# Substitutions in a minibinder against papillomavirus protein E6

The target is protein E6 from Omegapapillomavirus 1.

Target sequence: MAENPRSVRDLCLELDIEVGHLNLNCVYCKKWLSASDKGAFDRKCLKLIWKKGFPYGVCALCLYYNLQVSLWRHFRRSAYGLTLEKETGIPLGDLLIRCMQCGKILLAEEKVVMVEEGTRFHNVCGVWRGQCLMCSAGVYF

Starting minibinder: MTEEEFIAELARRRRGGSVELTERILEGFDAVFNNPDAEYPEEEDEDEREYERQFREFYRRRQ

Predicted complex (target, then binder):
Amino acid sequence: MAENPRSVRDLCLELDIEVGHLNLNCVYCKKWLSASDKGAFDRKCLKLIWKKGFPYGVCALCLYYNLQVSLWRHFRRSAYGLTLEKETGIPLGDLLIRCMQCGKILLAEEKVVMVEEGTRFHNVCGVWRGQCLMCSAGVYF
Amino acid sequence: MTEEEFIAELARRRRGGSVELTERILEGFDAVFNNPDAEYPEEEDEDEREYERQFREFYRRRQ
């Protein structure tokens, strides 16, 4: 049984259109995702939200705001990576951890950098978050 | 920016947005973000209905 597509790319393939012709709403602000938003959505491995059979994404700005408010409101505790491994029983390289600022999935080397630099992971709403290299550097391209 | 300023920005981004509506949406954010199979909370939104109408028309014309 076919499931609804979860990425912008797969949605475009199913609709037989190019990504530039897809008008996809942000589930929060109801504005269309820009071309850069659509690309970032897939690069971050975010999943489309299906409401009443219609697809919604999240734009980068709404994602950023929601993540920050969630961090402030639902922060539970912080811990170093070795503590995460001990408590979860899962090697840090195998844990799926998203950046608390931009929402991208951390690479194994980004998690290693956090351990080496003594940067703590944050538990937000029961889920562990980290910080990706781009956000730690404050780089704006 | 403070937490209140971020919430105000979220509210301003959507037509008819308010702090109260934004608070309800924030309660649902973590459930949906952490589990893409979670059901998104129901809301009444004129922009959403218009989007869905346009999407349905676009999709039908392509079939």

All structures and binding outcomes described here are computed rather than measured.

## L10Q

L10Q makes a far poorer predicted binder than the starting design, our first incumbent. Leu10, in binder helix 1, lies against the target's Tyr65 and Asn66, and the variant cannot be placed reliably. A polar amide probably pays a desolvation cost here that leucine avoids.

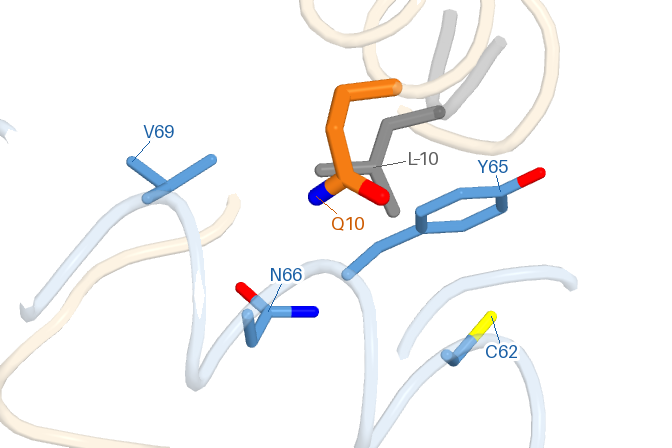
L10Q, with the old side chain gray, the new one orange, and target Cys62, Tyr65, Asn66 and Val69 blue. Throughout, dashed lines are the polar contacts of just the one model drawn; the text counts only contacts that most of the models share.

## F6S+F55H

Predicted affinity decreases sharply with F6S+F55H. Binder Phe6, in helix 1, rests on target Tyr64, Tyr65, Gln68 and Trp72, while binder Phe55, in helix 3, covers target Phe54 and Pro55. No convincing complex emerges. Both substitutions put polar groups on largely nonpolar surfaces, so either could be responsible.

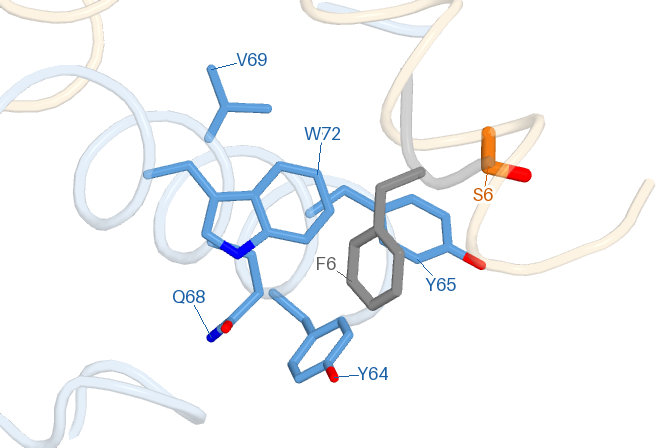
F6S beside target Tyr64, Tyr65, Gln68 and Trp72.

## E52D

With E52D, the design is a much poorer predicted binder. Glu52, in binder helix 3, forms a salt bridge with target Lys52, hydrogen-bonds to target Tyr56 and leans on target Phe54. The variant's pose is uncertain, but since aspartate keeps the charge and is one methylene shorter, reach seems to matter.

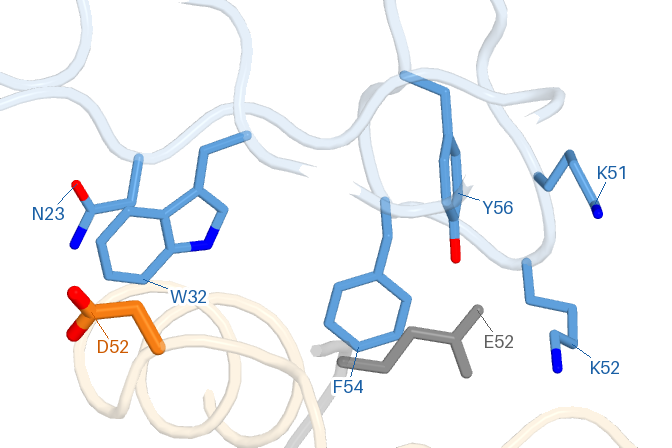
E52D laid onto the earlier design's pose, near target Lys52, Phe54 and Tyr56.

## F6D

F6D brings a large decrease in predicted affinity. A carboxylate replaces the helix 1 ring that sits against target Tyr64, Tyr65 and Trp72, and no dependable binding mode remains. Burying a charge among these aromatics is likely to be costly.

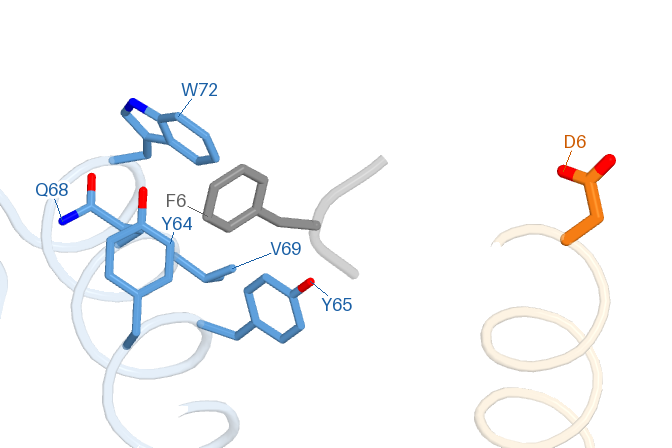
F6D overlaid on the earlier design's pose, with target Tyr64, Tyr65 and Trp72.

## F58Y

Predicted affinity is essentially unchanged by F58Y, and the incumbent stays. Phe58, in binder helix 3, only grazes target Ile17 and His21, and tyrosine finds no lasting contact. Binder Glu48 also loses its hydrogen bond to target Tyr56, apparently at little cost.

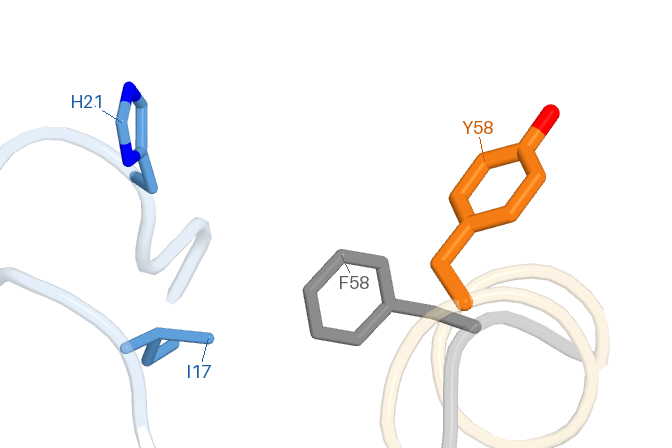
F58Y near target Ile17 and His21.

## E3M+E43K

The E3M+E43K design is a far poorer predicted binder. Glu3, in binder helix 1, touches target Trp72 and pairs with target Arg73; Glu43, in a binder loop, has no stable partner. The variant has no trustworthy pose. Losing the salt bridge could hurt, as could adding positive charge near the target's lysines.

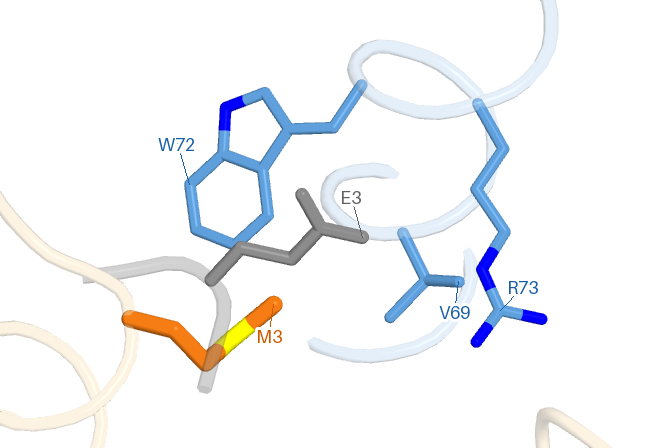
E3M beside target Val69, Trp72 and Arg73.

## F55P+Y59W

F55P+Y59W decreases predicted affinity. In binder helix 3, Phe55 meets target Phe54 and Pro55, and binder Tyr59 meets target Leu15. Proline removes an aromatic face and may kink the helix, while tryptophan adds bulk, but the complex is too uncertain to show which matters.

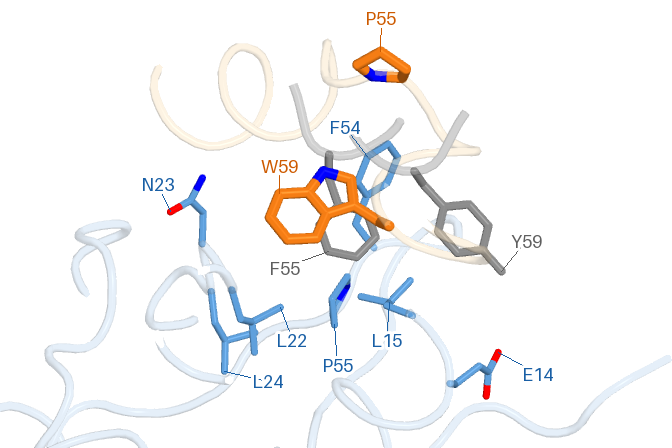
F55P+Y59W with target Leu15, Phe54 and Pro55.

## E43D

E43D makes a far better predicted binder, which becomes the incumbent. Where Glu43 in the binder loop has no persistent contact, Asp43 forms salt bridges with target Lys30 and Lys51. Binder Glu44 and Glu48 also gain salt bridges to target Lys52. The charge is unchanged, so the shorter side chain presumably helps this acidic stretch settle against the lysines.

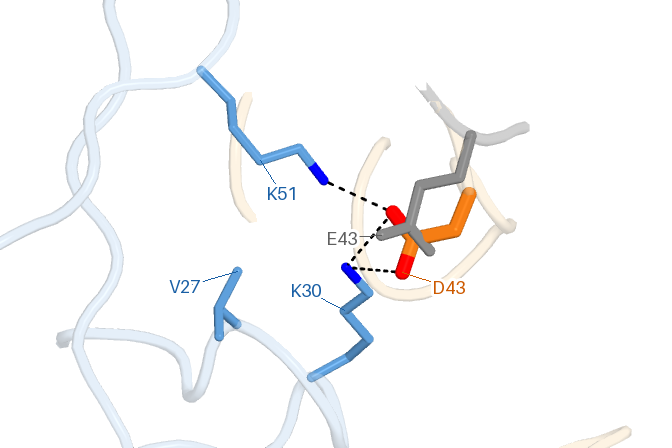
E43D near target Val27, Lys30 and Lys51.

## T22I+E23Q

Against the new incumbent, T22I+E23Q is a poorer predicted binder. In binder helix 2, Thr22 hydrogen-bonds to target Tyr28, whereas isoleucine touches target Tyr65. Binder Glu23 pairs with target Arg73, whereas glutamine holds no regular contact. The binder shifts, and its Phe6 leaves target Tyr64 and Tyr65, although its N-terminus gains contacts with target Trp72. Either lost polar interaction may have helped set the pose.

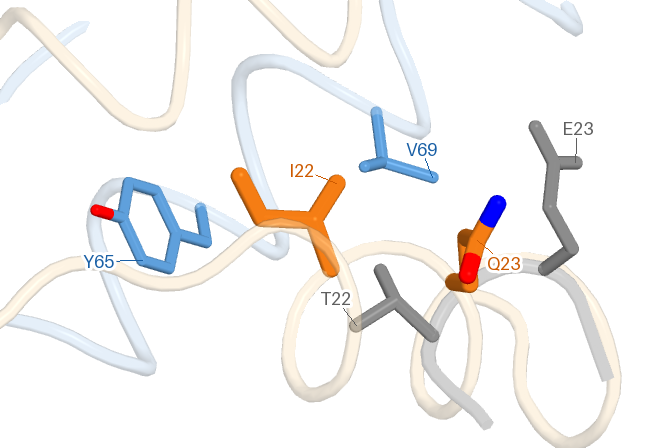
T22I+E23Q near target Tyr65 and Val69, with the old binder laid onto the new pose.

## R13Q+E23Y

A steep decrease in predicted affinity follows R13Q+E23Y. Arg13, in binder helix 1, runs along target Cys29, Leu61 and Cys62 and makes a backbone hydrogen bond with target Lys31. Glutamine is shorter, and tyrosine at binder position 23 cannot keep the salt bridge to target Arg73. With the variant's placement unresolved, both are plausible causes.

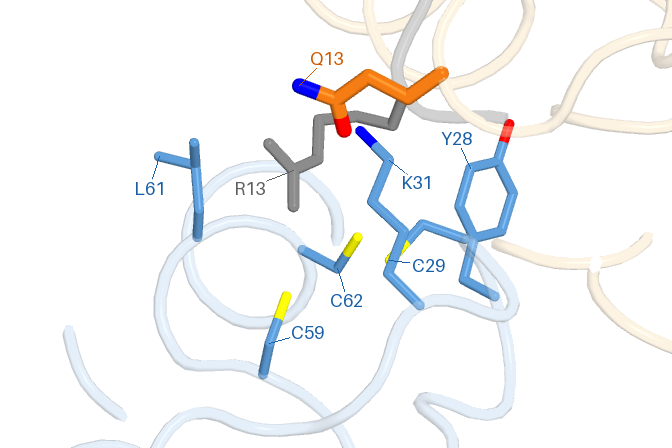
R13Q laid onto the earlier design's pose, beside target Cys29, Lys31, Leu61 and Cys62.

## E52F

E52F gives a much poorer predicted binder. The ring still touches target Phe54 but cannot replace the carboxylate's bonds to target Lys52 and Tyr56. The binder moves, and its Glu48 loses salt bridges to target Lys51 and Lys52. New hydrogen bonds to the target backbone at Asn23 and Asn25 evidently do not compensate.

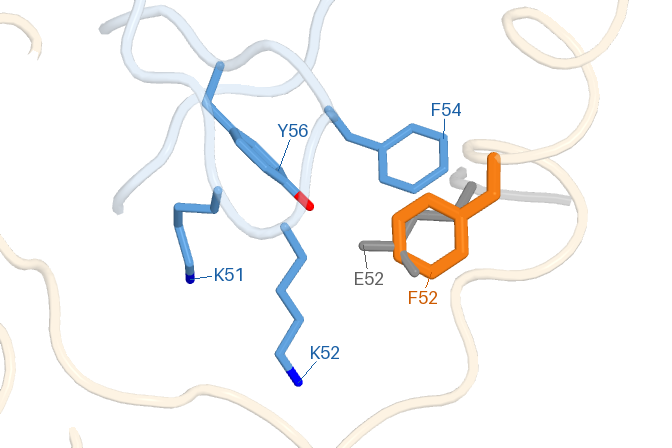
E52F among target Lys51, Lys52, Phe54 and Tyr56.

## E3I

Predicted affinity decreases greatly with E3I. Isoleucine keeps contact with target Trp72 and adds Val69, but gives up the salt bridge to target Arg73. Farther along helix 1, binder Arg13 loses its backbone hydrogen bond. Together with the earlier methionine design, this suggests that charge is worth more here than extra hydrophobic contact.

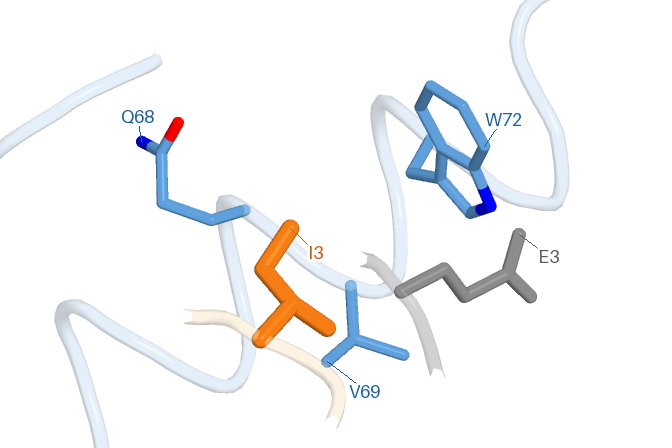
E3I near target Gln68, Val69 and Trp72, with the old binder laid onto the new pose.

## R13T+E52K

R13T+E52K is a far poorer predicted binder. Threonine is probably too short to follow arginine across target Cys29, Leu61 and Cys62, and the second substitution puts a like charge opposite target Lys52. No well-defined complex results. The other variants at binder position 52 suggest that losing glutamate could be enough.

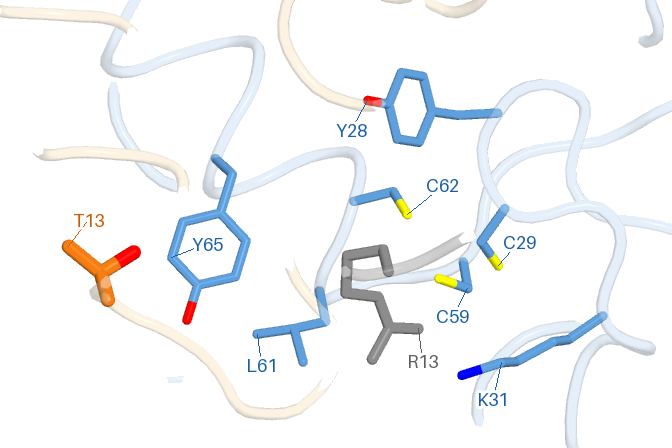
R13T overlaid on the earlier design's pose, with target Cys29, Leu61 and Cys62.

## R14F

With R14F, predicted affinity decreases markedly. Arg14, in a binder loop, lies along target Tyr28, Cys29 and Lys30 and hydrogen-bonds to that tyrosine's backbone. Phenylalanine touches target Tyr28 and Cys62 without that bond, and hydrogen bonds from binder Arg13 and Asp30 to target Lys31 and His74 also disappear. These losses seem to outweigh any relief of repulsion from target Lys30.

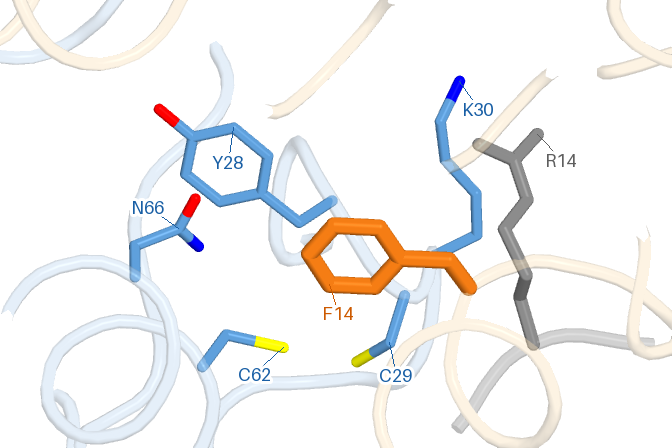
R14F beside target Tyr28, Cys29, Lys30 and Cys62.

## E52V

The E52V design is a much poorer predicted binder. Valine retains contact with target Phe54 but loses the polar bonds to target Lys52 and Tyr56. Every variant at this position fits the idea that it needs a carboxylate with glutamate's reach.

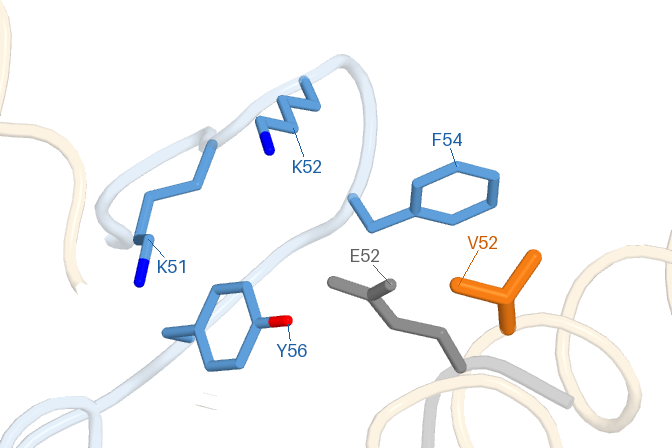
E52V with target Lys52, Phe54 and Tyr56.

## F6I+I25Y

F6I+I25Y increases predicted affinity, and both substitutions join the incumbent. Binder Ile6 keeps contact with target Tyr65, Gln68 and Trp72 and trades Tyr64 for Val69; unlike serine or aspartate, it preserves a hydrophobic surface. In binder helix 2, Ile25 touches only target Tyr28, whereas tyrosine also reaches target Val27 and hydrogen-bonds to target Lys30 and Lys51. Binder Tyr40 gains a hydrogen bond to target Tyr28 as binder Arg14 loses its own. The new tyrosine's contacts offer a plausible explanation, but neither substitution is tested alone.

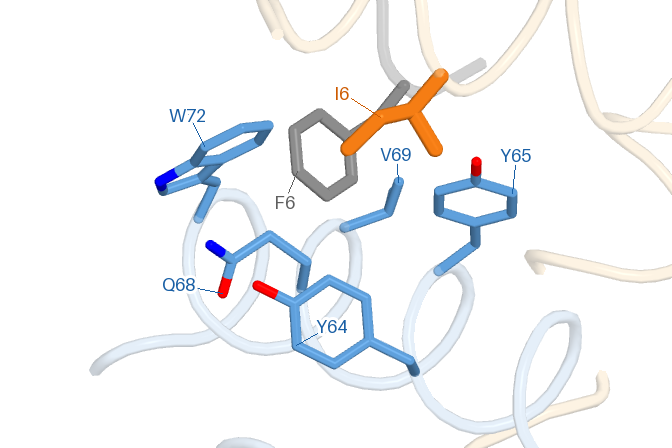
F6I beside target Tyr65, Gln68, Val69 and Trp72.

## What E6 wants from a binder

The best design carries F6I+I25Y+E43D and is a far better predicted binder than the start.

Final sequence: MTEEEIIAELARRRRGGSVELTERYLEGFDAVFNNPDAEYPEDEDEDEREYERQFREFYRRRQ

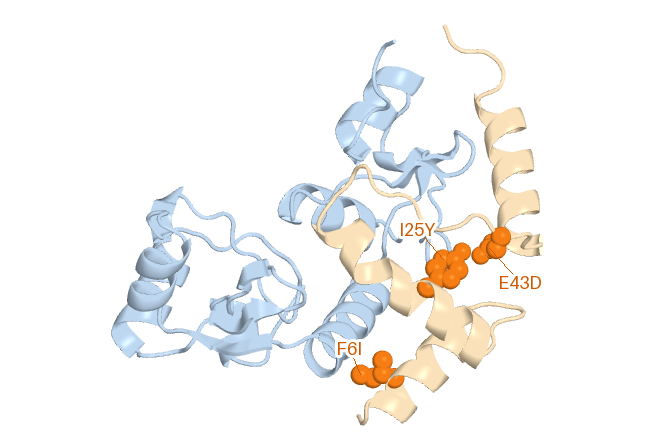
The final complex, with the target pale blue, the binder pale orange and side chains that differ from the start as orange spheres.

Along binder helix 1, the predictions favor hydrophobic side chains at positions 6 and 10, facing the target helix around Tyr65; position 6 need not be aromatic. They also favor glutamate at 3, paired with target Arg73, and arginine at loop position 14. Binder Arg13 and Glu23 look worth keeping, though each is changed only alongside another substitution.

In helix 2, the favored design has tyrosine at 25, offering a ring to target Val27 and Tyr28 and hydrogen bonds to the nearby lysines. Binder Phe29 and Phe33 cover target Leu63 and Leu67, but their importance is untested.

The target's Lys30, Lys51 and Lys52 are predicted to prefer acidic partners, with the clearest case for glutamate at binder position 52. Aspartate is favored at 43, yet its salt bridges are absent from the final model, where binder Tyr25 and Glu48 engage those lysines, so direct contacts may not fully explain its benefit. Binder Phe55 probably suits the nonpolar patch at target Phe54 and Pro55.

The predictions argue against polar residues at binder positions 6 and 10, against shortening or reversing the charge of Glu52, and against trading the charged side chains at 3, 14 or 52 for hydrophobic contact.